# Side-chain changes in a nanobody against a subtilisin inhibitor domain

The target is a subtilisin inhibitor domain-containing protein from Actinomycetes.

Target sequence: MSVRTTVVVATAAALTVLPMAPAGADEPGQGRLFLTVSGVQDTWIRGLQLACPGPGHHPHAGEACASLARAHGDPGALTGDRHLCTREYDPVTASADGTWHGRVVNWRKTFPNACALESATGRVFQF

Starting nanobody, numbered sequentially along the chain: QVQLVESGGGVVQPGRSLRLSCAASGFTRSIRYVGWYRQAPGKQRELVASIFIITGEINYADSVKGRFTISRDNSKNTMYLQMNSLKPEDTAVYYCATLRPEPGVDSFILHWGQGTQVTVSS

Predicted structure:
């Protein structure tokens, strides 16, 4: 019995759907992150503004934005290709500062070498 | 281009305080990062304190934590470094720095001012 009128539930559907057309413009906000990579003792620092969506100057902007979208804007949740790296110890520190869809992003992490950074984060810090 | 001018250095006795200022001019709305660096004679330049402008994240070198405070006044485009409980080891030229676009590339690199001398001696 009751197989499903519950669908009514569908009510749930109130739907609307939202509405809509996936205009995206009002739901999927803008991501704007200032990204840096630096070496030991700040012997060098590189920085870059990433806008998702663009326009922007990141050499891998499409992949970087897609990766961050899958991670919901959290650089700690990025999943690069997880390739194996040597145990070379030449630390790099990556940081992201800005907003992703209205949320503040403030992230910093040190990796044992540049390979480990790439393995964990993909193209986001490859600039 | 953004220009940075440091001021507020001087000669003080150990235990005293100084406040350094970093005045920014030019196209200042592009500023995303401000760092204070120092270089003692015979040593490499090192980070002292930094702030990321969008989120306000602040970082300090271990040697100055609890004694130095970075702050800013957006209405004046000025960053400050309050230096309390100064020690002779804090003697250095202090530089204010930001990240600026490098001509011909899509990345930002460090650029800093001319520096201001701080000398802590008894």
């Amino acid at each position: 019995m009751s197989v499903r009128t519950t669908v009514v539930v569908a009510t749930a559907a109130a739907l609307t759907v939202l509405p809509m057309a996936p205009a995206g413009a009002d739901e999927p906000g803008q991501g704007r992150l200032f990204l840096t990579v630096s070496g030991v003792q700040d012997t060098w620092i590189r920085g870059l503004q990433l806008a998702c969506p663009g326009p922007g100057h990141h050499p891998h902007a499409g992949e970087a934005c897609a990766s961050l979208a899958r991670a919901h804007g959290d650089p700690g949740a990025l999943t690069g290709d997880r390739h194996l790296c040597t145990r070379e110890y030449d630390p790099v520190t990556a940081s992201a500062d800005g907003t992703w869809h209205g949320r503040v992003v403030n992230w910093r992490k040190t990796f044992p070498n540049a390979c480990a950074l790439e393995s964990a984060t993909g193209r986001v810090f490859q600039f | 281009q953004v220009q940075l001018v440091e001021s507020g250095g001087g000669v003080v006795q150990p235990g005293r305080s100084l406040r350094l200022s970093c005045a920014a001019s030019g196209f200042t709305r592009s500023i995303r990062y401000v760092g204070w660096y120092r270089q003692a004679p015979g040593k490499q330049r090192e980070l002292v304190a930094s702030i990321f402008i969008i989120t306000g994240e602040i970082n300090y070198a271990d040697s100055v934590k609890g004694r130095f405070t970075i702050s800013r006044d957006n209405s004046k485009n000025t960053m400050y470094l309050q230096m309390n409980s100064l020690k002779p080891e804090d003697t250095a030229v202090y530089y204010c720095a930001t990240l600026r676009p490098e001509p011909g590339v899509d990345s930002f690199i460090l650029h800093w001012g001319q520096g201001t001398q701080v000398t802590v001696s008894s």

Every structure and outcome here is a computed prediction, not a measurement.

## Trial 1: L99F

What happens when L99F puts an aromatic ring into the binder's CDR3?

Prediction: The variant is a far poorer predicted binder than the starting design, which is retained. Leu99 rests against the target's Phe34 and Ile45, two hydrophobic strand residues. With phenylalanine, the binder cannot be placed reliably. The ring is also hydrophobic, so its size or shape is the likely difficulty.

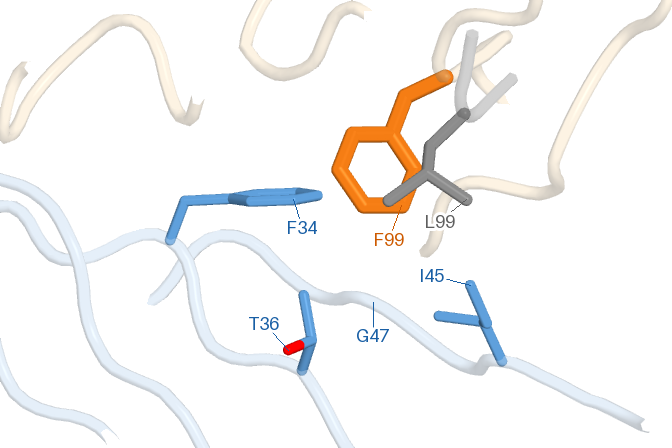
L99F overlaid on the earlier pose, with the old side chain gray, the new one orange and target residues, including Phe34 and Ile45, blue. Here and below, any dashes link polar atoms that lie close in one sampled model; the text goes by what most predictions agree on, which may be fewer bonds.

## Trial 2: S107Q

How does a longer polar side chain in CDR3, S107Q, fare?

Prediction: The change is computed to be favorable and is carried forward. Ser107 only grazes the target's Gly47 and Leu48, whereas glutamine lies against target Phe127. Its added reach probably lets it cover surface that serine leaves open.

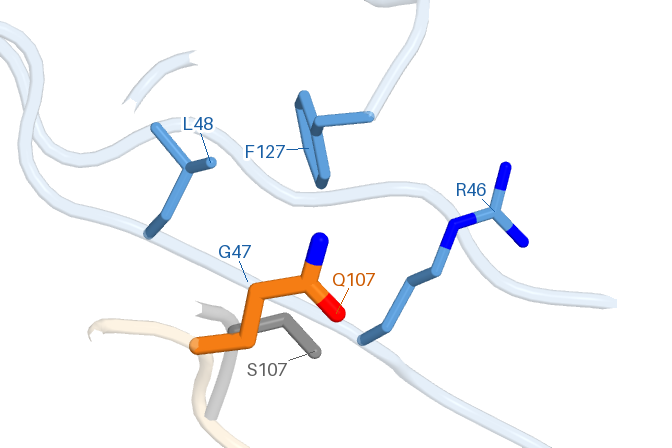
S107Q with target Gly47, Leu48 and Phe127.

## Trial 3: Y33H and T55E

What follows from pairing Y33H in CDR1 with T55E in CDR2?

Prediction: The pair is strongly unfavorable relative to the best design so far and is dropped. Binder Tyr33 leans on target Ile45, while Thr55 has no consistent partner at this stage. The variant has no dependable pose. Histidine may suit Ile45 less well, or the added negative charge may be unwelcome, but the effects cannot be separated.

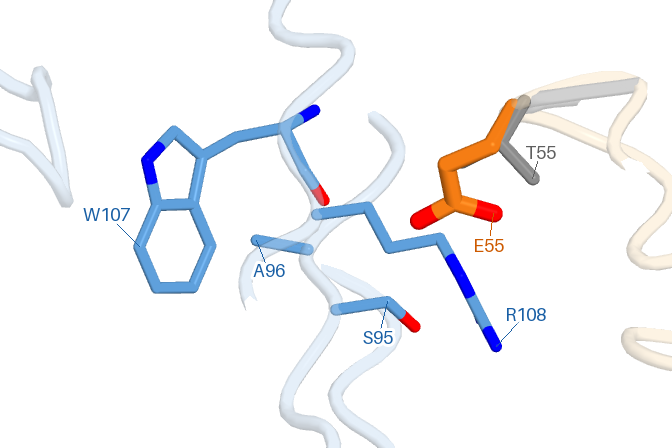
T55E overlaid on the earlier pose, with target Ser95, Trp107 and Arg108.

## Trial 4: S50G, F52M and L99F

How does the binder respond to S50G and F52M in CDR2, together with L99F?

Prediction: Modelled binding is much poorer, and none of the three is kept. Beforehand, Ser50 skims target Asp42, Phe52 meets target Arg108, and Leu99 covers target Phe34 and Ile45. Afterward, no reliable arrangement emerges. L99F was very costly alone and may explain this result too; the CDR2 changes do not rescue it.

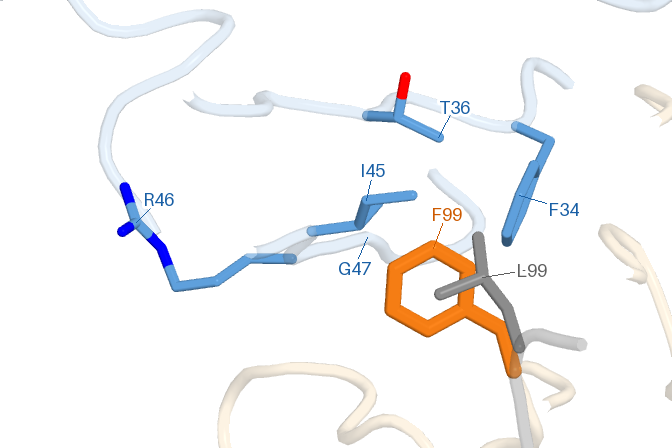
L99F with target Phe34, Thr36 and Ile45.

## Trial 5: E57R

What does reversing a CDR2 charge with E57R do?

Prediction: It gives a better predicted binder, now the best design so far. Glu57 forms a salt bridge with target Arg108. Arginine instead pairs with target Asp97 and hydrogen-bonds to target Asn106, while still lying against Arg108. The new polar contacts appear to outweigh the cost of bringing positive charges together.

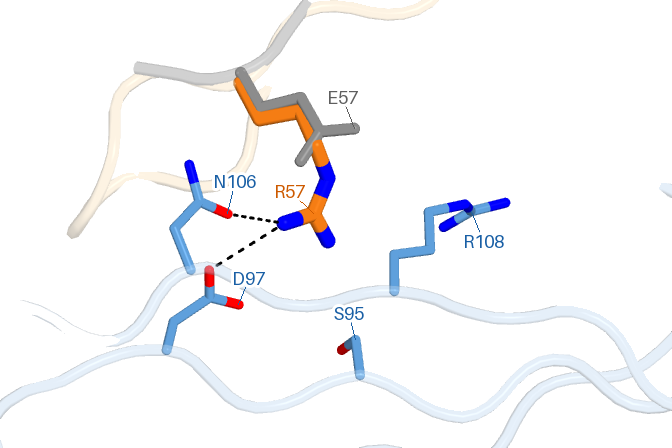
E57R with target Asp97, Asn106 and Arg108, the old binder overlaid on the new pose.

## Trial 6: F52W

Does enlarging a CDR2 ring with F52W matter?

Prediction: Computed binding is about the same, so Phe52 stays. Tryptophan keeps phenylalanine's contact with target Thr36 and also reaches target Ile45. However, binder Thr55 loses its hydrogen bond to target Asp97, and binder Arg57 loses its bonds to Asp97 and Asn106. The gain and the losses may cancel.

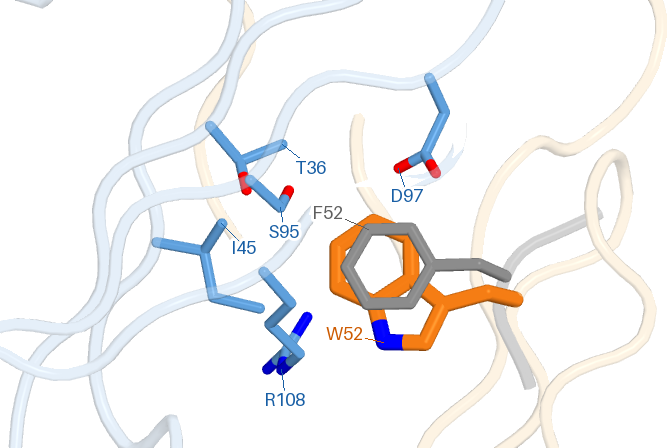
F52W with target Thr36, Ile45 and Asp97.

## Trial 7: F52Y

What if F52Y adds a hydroxyl to that ring?

Prediction: The change is essentially neutral and is not adopted. Where phenylalanine simply touches target Thr36, tyrosine hydrogen-bonds to it and sits against target Asp97. An interface hydrogen bond replaces bonds to water, which may be why it brings no clear benefit here.

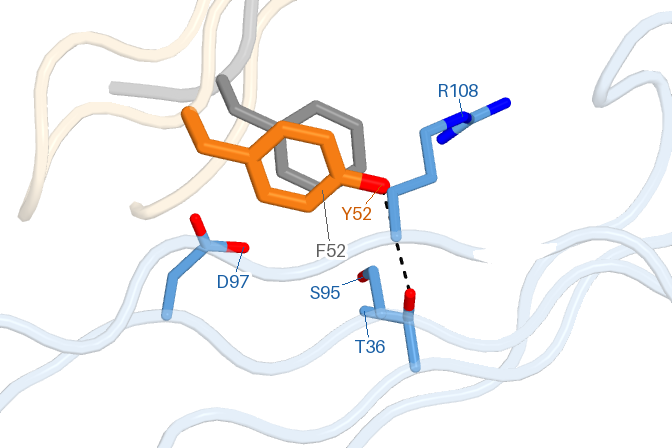
F52Y with target Thr36 and Asp97.

## Trial 8: D106S

What is the effect of removing a CDR3 charge with D106S?

Prediction: Expected binding hardly moves, and Asp106 remains. Both side chains rest on the target's loop residue His57, and in the variant binder Gln107 gains a hydrogen bond to the backbone of target Phe127. The negative charge seems dispensable.

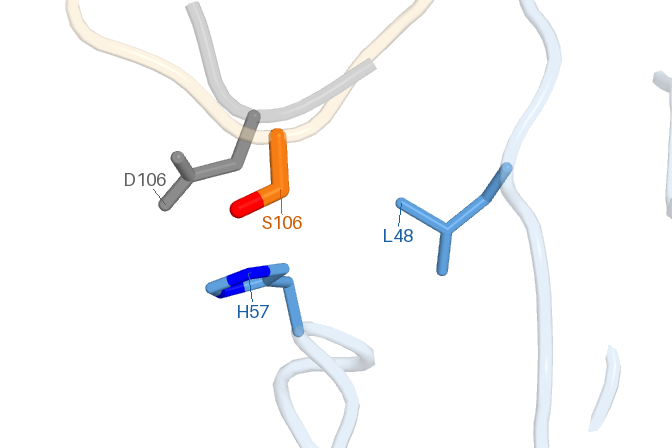
D106S with target Leu48 and His57.

## Trial 9: Q107S

With Arg57 in place, how does returning to serine through Q107S turn out?

Prediction: The reversal is computed to be unfavorable, so glutamine is kept. Serine gives up the contact with target Phe127 and only brushes target Gly47 and Leu48. This mirrors trial 2 and supports the inference that reach matters here.

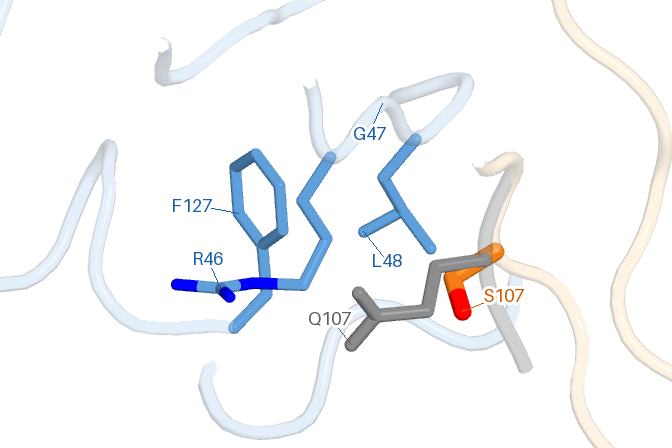
Q107S with target Gly47, Leu48 and Phe127.

## Trial 10: Y33A, R57D and D106Y

What comes of changing all three CDRs with Y33A, R57D and D106Y?

Prediction: The result is a far poorer predicted binder and is set aside. In the best design so far, Tyr33 touches target Ile45, Arg57 engages target Asp97, Asn106 and Arg108, and Asp106 meets target His57. The variant's placement is uncertain. Losing a ring, putting an acid near Asp97 and adding bulk beside His57 could each contribute.

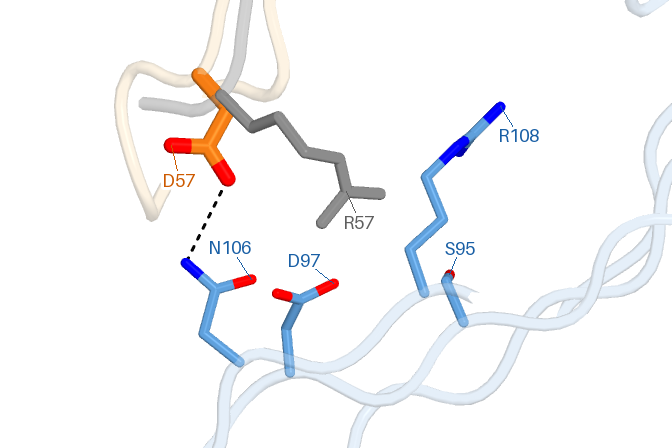
R57D with target Asp97, Asn106 and Arg108.

## Trial 11: Q107L

How does exchanging an amide for a hydrocarbon in CDR3, Q107L, affect the design?

Prediction: Modelled binding improves, and leucine is carried forward. Like glutamine, it contacts target Phe127, but it also settles against target Leu48. Both partners are nonpolar, so a branched hydrophobic side chain plausibly fits them better than an amide that needs hydrogen bonds.

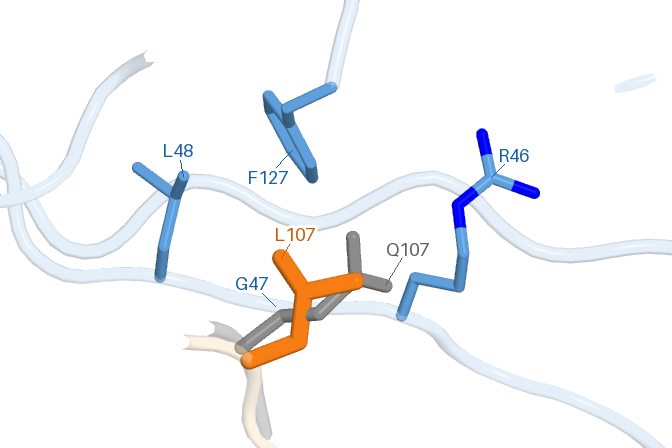
Q107L with target Leu48 and Phe127.

## Trial 12: T55H, D106T and F108M

What happens when T55H in CDR2 accompanies D106T and F108M in CDR3?

Prediction: The set is computed to be highly unfavorable and is discarded. His55 and Thr106 still touch target Asp97 and His57, respectively, but lack their predecessors' hydrogen bonds. Met108 keeps the backbone hydrogen bond with target Gly47 and the contact with target Phe34, yet no longer covers Gly47 as phenylalanine does.

Elsewhere, binder Ile54 reaches Phe34, while binder Glu46, Leu47 and Phe52 part from target Gln41, Asp42 and Asp97, respectively. No single change can be blamed.

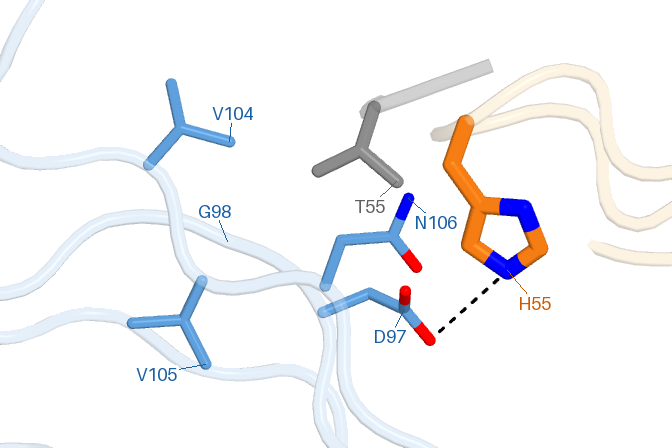
T55H with target Asp97, Val104 and Asn106.

## Trial 13: R32F, T55F and R57E

How do R32F in CDR1 and T55F and R57E in CDR2 act together?

Prediction: They make a much poorer predicted binder, and the best design so far stands. Phe32 still meets target Phe34 but cannot make arginine's hydrogen bond to target Gln49. Phe55 likewise touches target Asp97 without bonding to it. Glu57 loses arginine's hydrogen bonds to target Ser95 and Asn106 and scarcely reaches target Arg108.

Binder Glu46, Phe52 and Leu110 also lose contacts. The combined loss of polar bonds is a plausible cause, though each change's share is unknown.

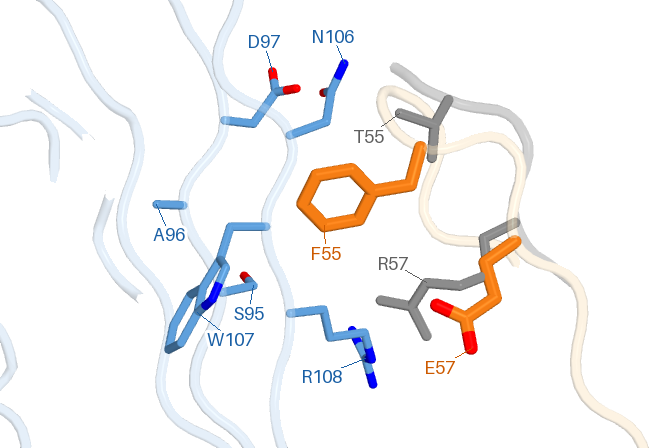
T55F and R57E with target Asp97, Asn106 and Arg108, the old binder overlaid on the new pose.

## Trial 14: L110Y

What does L110Y do near the end of CDR3?

Prediction: Computed binding falls sharply, so leucine stays. Leu110 nestles against target Thr43 and Ile45, whereas the tyrosine variant finds no convincing pose. A longer, rigid side chain with a polar tip may not fit there.

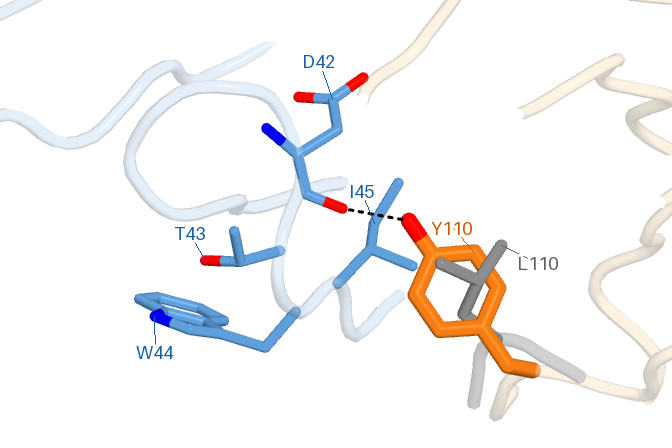
L110Y with target Thr43, Trp44 and Ile45.

## Trial 15: F52W and V105T

How does F52W fare in the present design, alongside V105T in CDR3?

Prediction: The pair is computed to be favorable, and both are kept. Phe52 touches target Thr36 and Asp97, while tryptophan spans Thr36 and Ile45. Val105 has no regular partner, and threonine only just reaches target His57.

Binder Ile54 now meets target Phe34, and binder Asp106 contacts target Leu48 and hydrogen-bonds to the His57 backbone. In exchange, the binder's Glu46 and Leu47 lose contacts and Thr55 loses its bond to Asp97. F52W alone was neutral earlier, so the gain could reflect V105T, the pairing or the presence of Leu107.

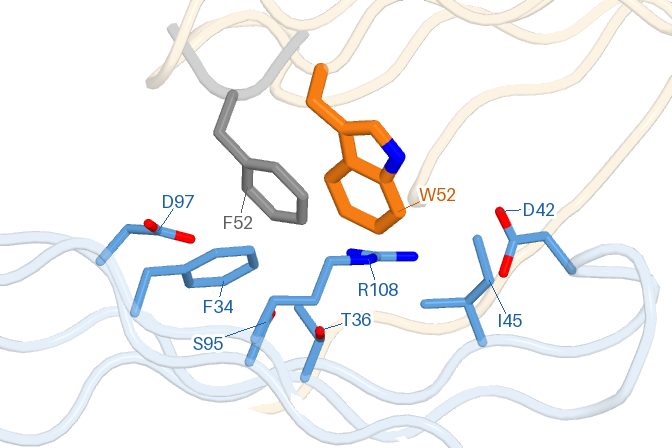
F52W with target Thr36, Ile45 and Asp97.

## Trial 16: W52G

What if W52G removes that CDR2 side chain altogether?

Prediction: The variant is a poorer predicted binder and is not kept. Glycine holds neither of tryptophan's contacts with target Thr36 and Ile45. Binder Tyr37, Asp106 and Leu107 also separate from target Thr43, Leu48 and Phe127, respectively, suggesting that a side chain here helps seat the wider interface.

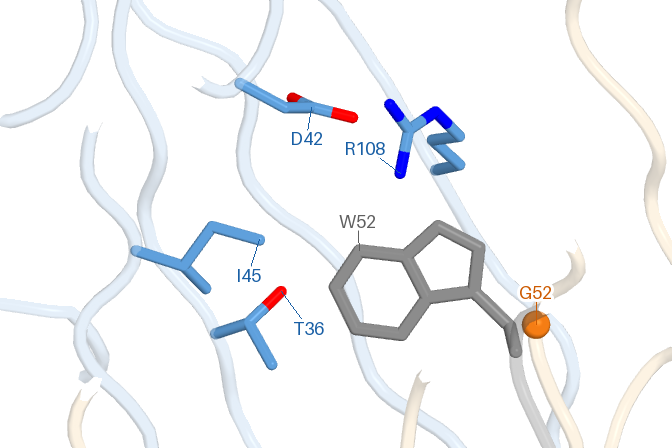
W52G with target Thr36 and Ile45.

## Trial 17: L99W

How does tryptophan compare with leucine in CDR3 when L99W is made?

Prediction: The change is computed to be strongly unfavorable, and Leu99 is retained. Its fit against target Phe34 and Ile45 gives way to a complex with no trustworthy arrangement. Together with L99F, this suggests a space too tight for aromatic rings.

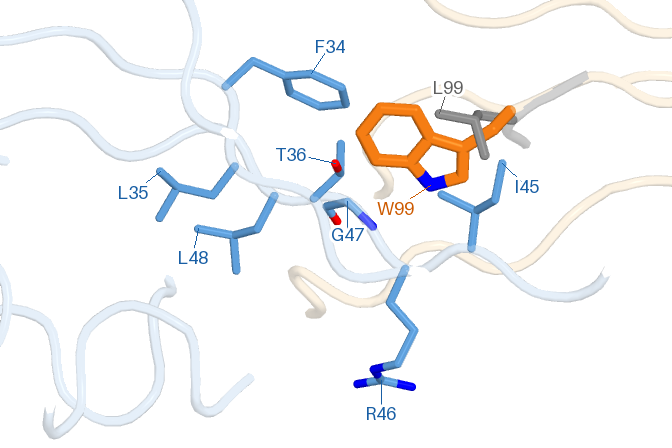
L99W overlaid on the earlier pose, with target Phe34, Ile45 and Gly47.

## Trial 18: Y33F, W52Q and R100A

What results from Y33F in CDR1, W52Q in CDR2 and R100A in CDR3?

Prediction: Together they give a better predicted binder, and all are adopted. Phe33 preserves tyrosine's contact with target Ile45. Gln52 trades tryptophan's contacts with target Thr36 and Ile45 for a hydrogen bond to target Asp97. Neither Arg100 nor Ala100 steadily touches the target.

Binder Asp106 loses its links to target Leu48 and the His57 backbone, and binder Leu107 leaves target Phe127. The contacts do not readily explain the gain, and no one change can be credited.

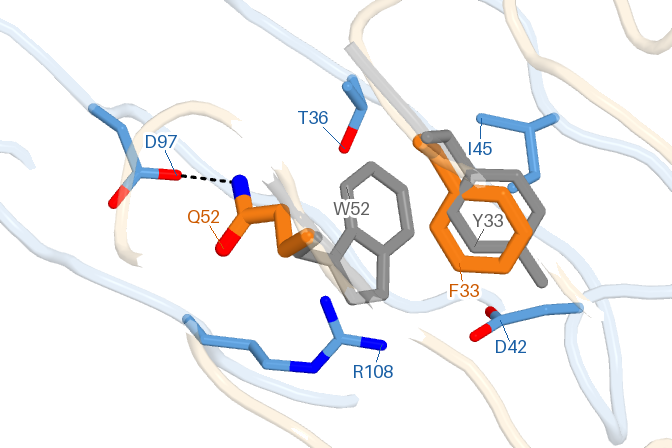
W52Q and Y33F with target Thr36, Ile45 and Asp97.

## The overall best design

The design from trial 18 ranks highest and is a far better predicted binder than the start. It differs by Y33F, F52Q, E57R, R100A, V105T and S107L, and its interface is modelled with confidence.

Final sequence: QVQLVESGGGVVQPGRSLRLSCAASGFTRSIRFVGWYRQAPGKQRELVASIQIITGRINYADSVKGRFTISRDNSKNTMYLQMNSLKPEDTAVYYCATLAPEPGTDLFILHWGQGTQVTVSS

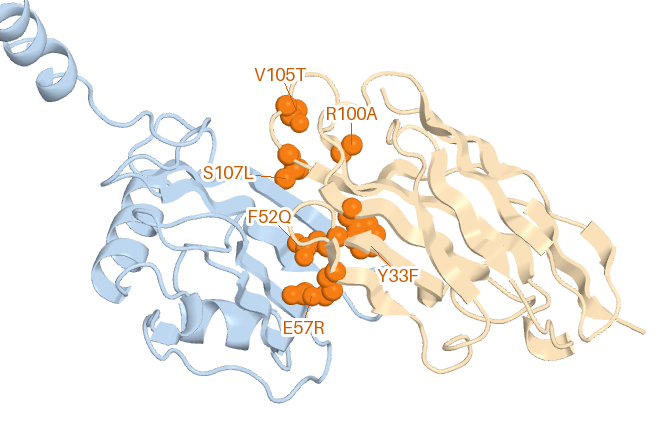
The final complex, with the target pale blue, the binder pale orange and side chains that differ from the start as orange spheres.

## What this target wants from a binder

The predictions favor well-fitted hydrophobic cover for the target's Phe34 and Ile45. Binder Leu99 touches both, Ile54 and Phe108 meet Phe34, and Phe33 and Leu110 meet Ile45. Phe108 also pairs its backbone with target Gly47. At binder position 107, leucine is preferred to glutamine, and glutamine to serine, although leucine's partner in the final model has shifted to target Arg46.

Around this core, the favored designs use polar side chains. Binder Arg32 hydrogen-bonds to target Gln49, Gln52 to target Asp97, and Asp106 to target His57, where serine serves about equally. The binder's framework residues Tyr37 and Leu47 hold the target loop from Gln41 to Thr43. Binder position 52 accepts aromatic rings or, with accompanying changes, glutamine. Position 57 does better with arginine than glutamate, though its salt bridge does not persist.

The predictions argue against aromatic rings at binder position 99, tyrosine at 110 and glycine at 52. Every combination that replaced binder Thr55, Arg32 or Phe108, or put histidine or alanine at 33, also fared far worse, so those changes warrant caution even though none was tried alone.